Design review of a minibinder against 1,4-dihydroxy-2-naphthoyl-CoA hydrolase

The target was 1,4-dihydroxy-2-naphthoyl-CoA hydrolase from Verrucomicrobiota.

Target sequence: MPNSYERTIHFSDTDAAGVVYFARTLSICHEAYEEALGSAGLELHNFFSKAGVVVPIARAEADYKRPLACGDRIRVDVRPERLSGDSFAVNFVVTKLGRPEKQAAVARTVHVCIASDTRARTPLPPALAAWVDGATGPG

Starting binder sequence: SREEEYEELFRIVQELVEKSDGSEESKAKIAKIIRESSKKIAKDEDEFDKLFLQNILYLQKEFALVLLKKLLN

Computed backbone of the complex, before any changes:
Amino acid sequence: MPNSYERTIHFSDTDAAGVVYFARTLSICHEAYEEALGSAGLELHNFFSKAGVVVPIARAEADYKRPLACGDRIRVDVRPERLSGDSFAVNFVVTKLGRPEKQAAVARTVHVCIASDTRARTPLPPALAAWVDGATGPG
Amino acid sequence: SREEEYEELFRIVQELVEKSDGSEESKAKIAKIIRESSKKIAKDEDEFDKLFLQNILYLQKEFALVLLKKLLN
Repeated sequence: MPNSYERTIHFSDTDAAGVVYFARTLSICHEAYEEALGSAGLELHNFFSKAGVVVPIARAEADYKRPLACGDRIRVDVRPERLSGDSFAVNFVVTKLGRPEKQAAVARTVHVCIASDTRARTPLPPALAAWVDGATGPG
Repeated sequence: SREEEYEELFRIVQELVEKSDGSEESKAKIAKIIRESSKKIAKDEDEFDKLFLQNILYLQKEFALVLLKKLLN
């Protein structure tokens, strides 16, 4: 499925409390975002530098619903949302796989596009814009 | 009542965190108490998950604040 990322929770995702560290959840969501961009054809090792942009996160938020532990299987569903000519959000739903499936967290990041040389806001590069605008439709 | 048990558990966790030395060993000990108490209070898995998560997030947040203070000093 496009914009869907599955993985197993590792020991390195957890802390001494025995569950995923709360901030690690956002890093896991970011993995899913990178996977989605890669599946859309963006070569992440050089895409942003070749386009002359940086795309920092200006805001991140998460709501946690269930604990996740080492060995749990999860799916992260990724849905971009255009906010402006130079910004977008990425919405995440983290599902603990099993019978039944249970939602473990939801998250949202807000991204702004900035020209590397001038540091000014700039429109999304075409391939990124295509992903953001096309992915809001049916997959 | 169940609400009173939830509030009492949270007060206990707050006290344990306040008295903690901020170590990973202390975090593990407090997390074990949270798990055992949540298991005792909760009637089912959904209630356990919510109660356990609420207190674990508090524990993780408060221990992260201790680390941040160390880095700023």

All structures and binding effects described here were predicted by computation, not measured in a laboratory.

The first candidate changed binder leucine 53 to glutamine and isoleucine 56 to serine. Leu53 had rested against the target's Tyr64, Lys65, Arg66 and Pro67, and Ile56 against its Ala17. In the prediction, this mutant looked like a large step backward. It could not be placed reliably on the target, perhaps because both patches needed nonpolar cover.

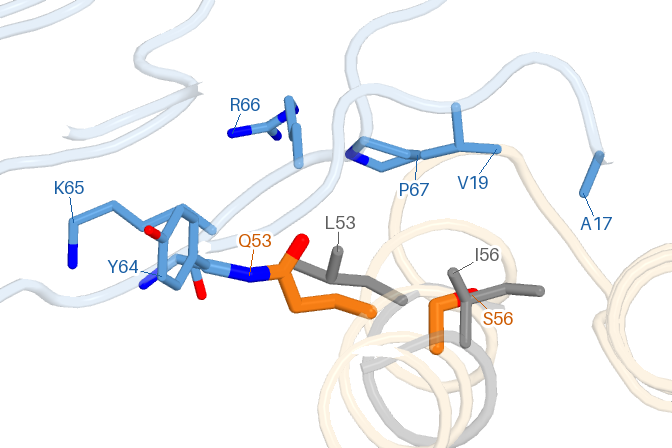
Leucine 53 to glutamine and isoleucine 56 to serine near target Ala17 and Tyr64 through Pro67, with old side chains gray, new ones orange and target residues blue. In every panel, a dashed line is a polar contact in that particular model; only those that persist from model to model count as bonds in the text.

The next changed alanine 28 to lysine and aspartate 46 to serine. Ala28 had grazed target Ala16, while Asp46 had formed salt bridges with target Arg66 and Lys102. Predicted affinity was far lower than for the starting design, and the binding geometry was uncertain. Losing an acid between two basic residues was a plausible cause, though the added lysine may have contributed.

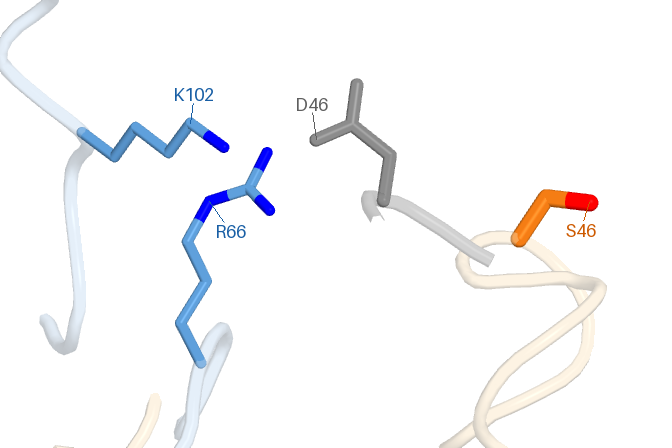
Aspartate 46 to serine, overlaid on the earlier pose beside target Arg66 and Lys102.

Leucine 53 to tyrosine came with glutamine 60 to arginine. Leu53 had covered target residues 64 to 67. Gln60 had nestled against target Asp15, Tyr21 and Phe22, hydrogen bonding to Asp15 and the backbone of Val20 and Phe22. The bottom line was much poorer predicted binding. No dependable complex emerged, and either larger side chain might have crowded its site.

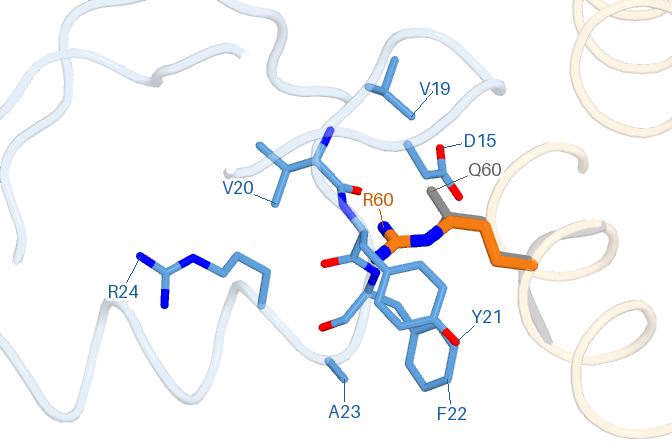
Glutamine 60 to arginine, overlaid on the earlier pose near target Asp15 and Val19 through Arg24.

Another candidate combined aspartate 49 to asparagine, leucine 59 to phenylalanine and glutamine 60 to glutamate. On the target, Asp49 had paired with Arg66 and touched Pro67, Leu59 had brushed Ala17, and Gln60 had bonded to Asp15 and nearby backbone. The modelled complex appeared far less stable, with no settled arrangement. Asparagine gave up a charge, and glutamate probably set one acid against another while removing a hydrogen bond donor.

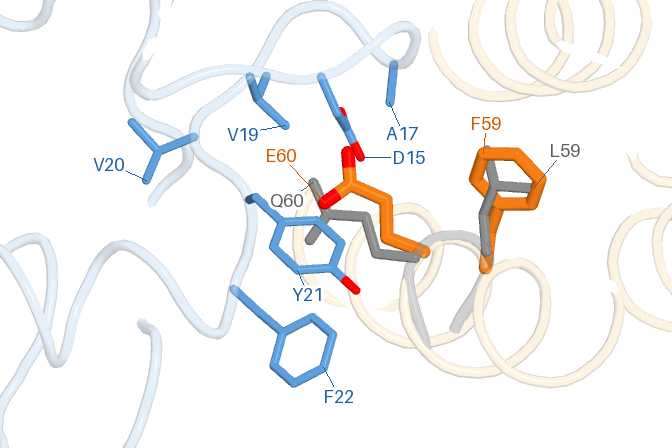
Glutamine 60 to glutamate and leucine 59 to phenylalanine, overlaid on the earlier pose near target Asp15, Ala17 and Phe22.

Glutamate 24 to aspartate was tried with valine 66 to isoleucine. Glu24 had leaned on target Ala16, while the binder's Val66 had no lasting target contact. Binding was predicted to be better, and this became the working design. Asp24 still met Ala16 and Ile66 stayed out of the interface, so the contacts did not explain the gain.

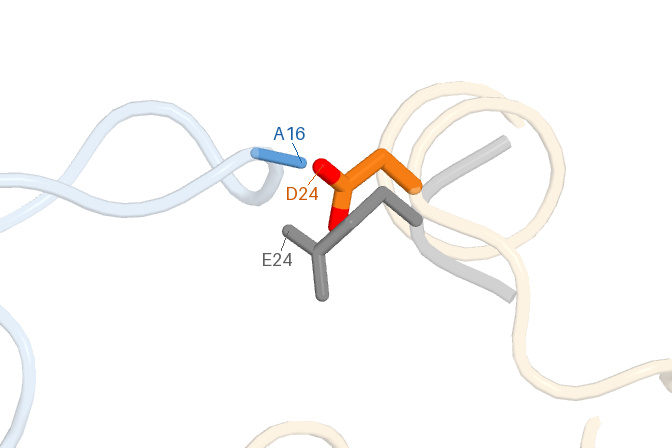
Glutamate 24 to aspartate beside target Ala16.

Next came arginine 35 to histidine, aspartate 46 to isoleucine and glutamine 60 to tyrosine. Arg35 had skimmed target Ala17 and Val19, Asp46 had bridged target Arg66 and Lys102, and Gln60 had held its hydrogen bonds around target Asp15. Applied to the working design, these mutations strongly disfavored predicted binding. The binder's placement was unclear, possibly because two polar anchors were disturbed together.

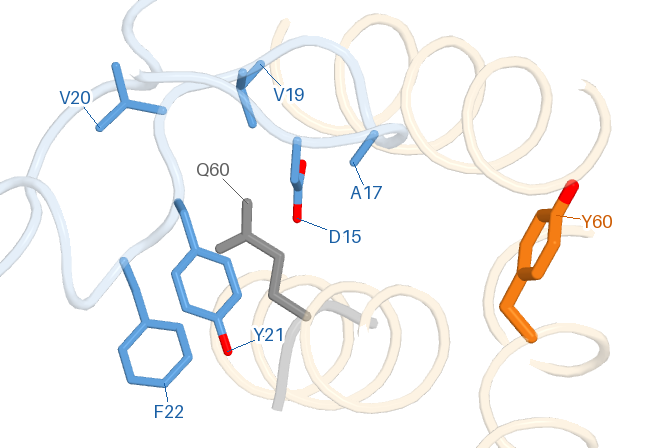
Glutamine 60 to tyrosine, overlaid on the earlier pose near target Asp15, Val20, Tyr21 and Phe22.

The following candidate carried leucine 53 to isoleucine, lysine 61 to isoleucine and glutamate 62 to glutamine. Leu53 had lain along target residues 64 to 67, Lys61 had scarcely reached target Phe22, and Glu62 had no regular target partner. The mutant looked like an improvement in the model and was carried forward. Ile53 kept target Tyr64, Arg66 and Pro67, while Ile61 and Leu57 both now pressed against target Phe22. Better burial of that ring was a likely reason, though no mutation was isolated.

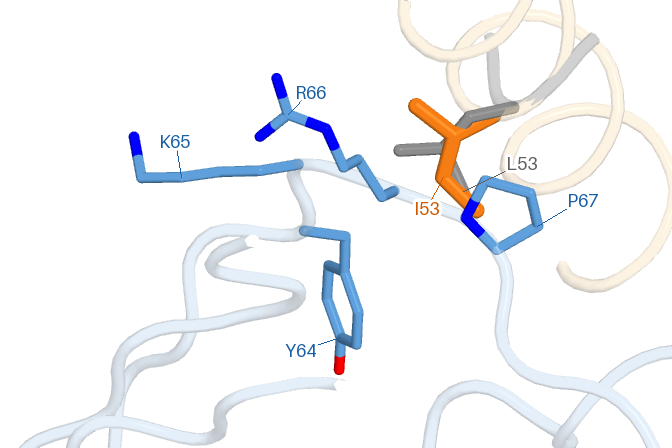
Leucine 53 to isoleucine against target Tyr64, Lys65, Arg66 and Pro67.

Isoleucine 53 to leucine and isoleucine 61 to lysine were then joined by alanine 64 to tyrosine. On the target, Ile53 had touched Tyr64, Arg66 and Pro67, Ile61 had covered Phe22, and the binder's Ala64 had grazed Tyr21. Computed affinity was lower than for the working design. Leu53 added target Lys65, but Lys61 and the new tyrosine made only glancing contacts. Leu57 lost target Phe22, and Asp49 fitted less closely against target Arg66. Uncovering Phe22 may have caused the decline.

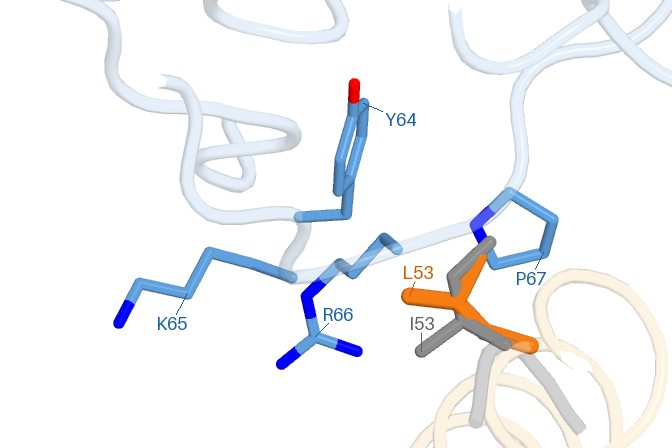
Isoleucine 53 to leucine against target Tyr64 through Pro67.

Alanine 28 to isoleucine, isoleucine 53 to valine and isoleucine 61 to tyrosine followed. Ala28 had just reached target Ala16, Ile53 had sat on target Tyr64, Arg66 and Pro67, and Ile61 on target Phe22. The net result was poorer predicted binding. Ile28 met Ala16 more fully, Val53 touched target residues 64 to 67, and Tyr61 kept Phe22. These contacts offered no clear explanation.

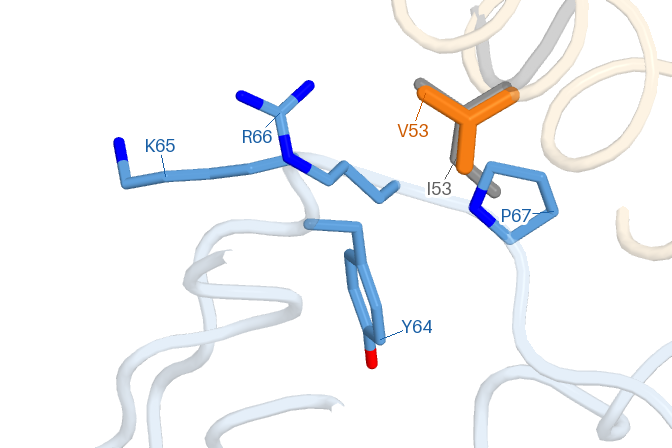
Isoleucine 53 to valine against target Tyr64 through Pro67.

The next candidate changed aspartate 24 to lysine, aspartate 49 to glutamate and glutamine 60 to alanine. Asp24 had touched target Ala16, Asp49 target Arg66 and Pro67, and Gln60 the target site around Asp15. The computed complex appeared much less stable than the working design's, and its structure was unreliable. Alanine could make none of glutamine's side-chain hydrogen bonds, which probably mattered, although the other mutations could have too.

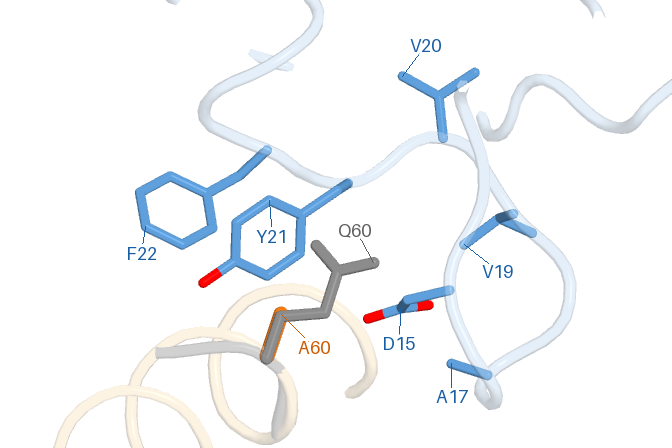
Glutamine 60 to alanine, overlaid on the earlier pose near target Asp15 and Val19 through Phe22.

Serine 37 to asparagine was combined with lysine 50 to tryptophan and leucine 57 to isoleucine. Ser37 had no persistent target contact, Lys50 had brushed target Lys65, and Leu57 had touched target Phe22 and Tyr64. Binding was expected to be better, and all three entered the working design. The new residues kept much the same contacts, but binder Gln54 gained a hydrogen bond to the backbone of target Tyr64. A subtle reseating of the helix may have helped.

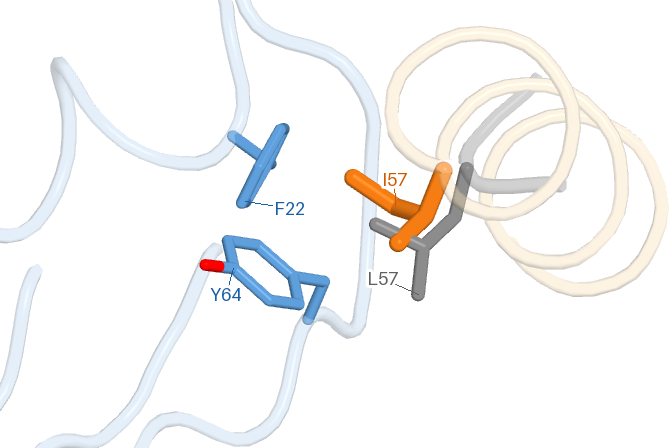
Leucine 57 to isoleucine beside target Phe22 and Tyr64.

Isoleucine 53 to histidine was paired with glutamine 60 to threonine. In the working design, Ile53 had spanned target residues 64 to 67, and Gln60 had bonded to target Asp15, Val20 and Phe22. The pair heavily disfavored modelled binding and left no trustworthy pose. Histidine was perhaps too polar for its patch, and threonine too short to reach glutamine's partners.

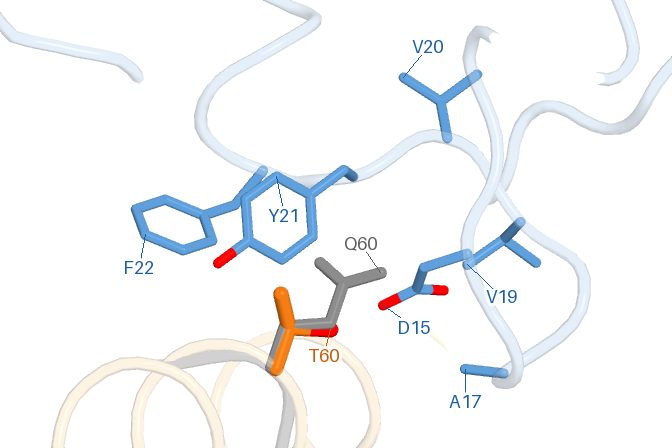
Glutamine 60 to threonine, overlaid on the earlier pose near target Asp15, Val20 and Phe22.

Another candidate changed glutamate 45 to tyrosine and tryptophan 50 to glutamate. Glu45 had formed a salt bridge with target Lys102, and Trp50 had lightly touched target Lys65. As predicted by the model, the mutant looked like a major setback, with no well-defined placement. The lost charge pair was a likely cause, but Trp50 may have mattered more than its light contact suggested.

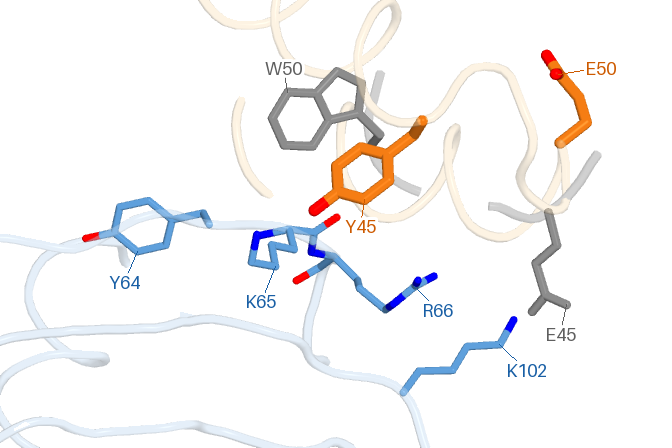
Glutamate 45 to tyrosine and tryptophan 50 to glutamate, overlaid on the earlier pose near target Lys65 and Lys102.

Aspartate 24 to tyrosine and alanine 28 to tyrosine came with glutamine 60 to valine. Asp24 had contacted target Ala16, as had Ala28 faintly, while Gln60 had bonded to target Asp15 and nearby backbone. Predicted affinity fell far below the working design's, and no convincing complex formed. Valine lacked a polar tip, and two rings may have crowded the target loop.

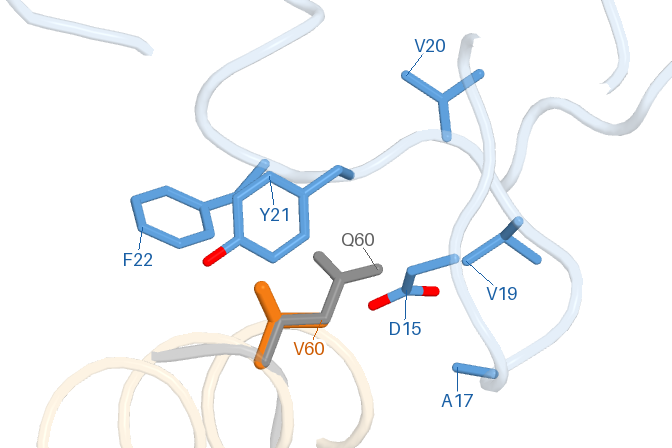
Glutamine 60 to valine, overlaid on the earlier pose near target Asp15, Tyr21 and Phe22.

Lysine 27 to tyrosine was tried with phenylalanine 52 to tryptophan. Lys27 had made a salt bridge with target Asp15 and touched Ala16 and Ala17, while Phe52 had rested on target Val19 and Pro67. The upshot was much poorer computed binding. Tyr27 hydrogen bonded to Asp15, Trp52 kept both partners, and Ile56 gained target Val19. However, Asp24 lost target Ala16, and Gln60 sat less snugly against Asp15. The missing salt bridge, or a shift forced by the added bulk, could have been responsible.

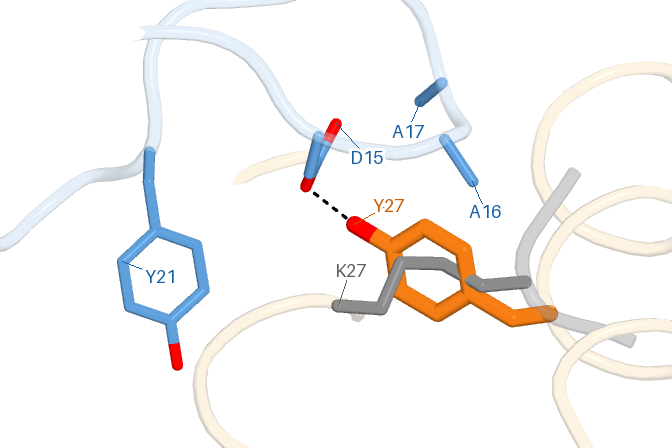
Lysine 27 to tyrosine near target Asp15, Ala16, Ala17 and Tyr21.

Lysine 27 to tyrosine also appeared with isoleucine 57 to alanine and glutamine 60 to tyrosine. Lys27 and Gln60 had both engaged target Asp15, and Ile57 had touched target Phe22 and Tyr64. Binding was predicted to be far poorer, and the pose was uncertain. The candidate probably weakened both the hold on Asp15 and the nonpolar cover over the two rings.

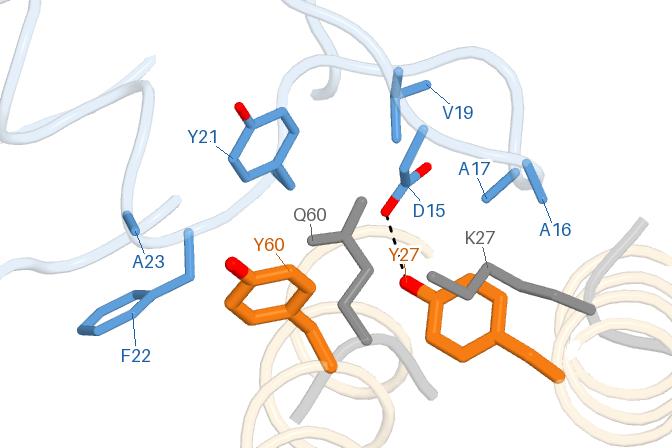
Glutamine 60 to tyrosine and lysine 27 to tyrosine near target Asp15, Ala16, Tyr21 and Phe22.

The best design overall carried Asp24, Asn37, Trp50, Ile53, Ile57, Ile61, Gln62 and Ile66. It was predicted to bind far better than the start, through a confidently modelled interface.

Final binder sequence: SREEEYEELFRIVQELVEKSDGSDESKAKIAKIIRENSKKIAKDEDEFDWLFIQNIIYLQIQFALILLKKLLN

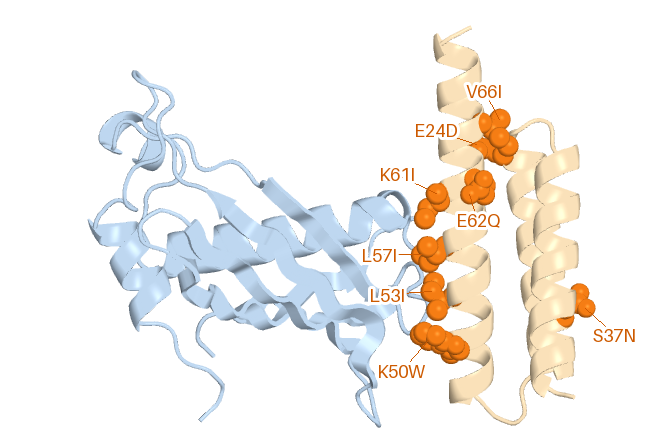
The whole final complex, with the target pale blue, the binder pale orange and side chains that differ from the start as orange spheres.

The predictions favored a nonpolar strip along the binder's third helix: Phe52 against target Val19 and Pro67, Ile53 along target residues 64 to 67, Ile56 on target Ala17, Ile57 on target Phe22 and Tyr64, and Ile61 on that same Phe22. They also favored keeping the polar anchors around it. These were the amide of Gln60 for target Asp15 and the Val20 and Phe22 backbone, the positive Lys27 for Asp15, Gln54 for the target's Tyr64 backbone, and acids at 45, 46 and 49 facing target Arg66 and Lys102.

The predictions argued against replacing binder Gln60, removing those charges, putting polar side chains at 53 or 56, or uncovering target Phe22. Every candidate that altered Gln60 fared far worse. Because mutations always came in groups, however, each single-position preference remained an inference.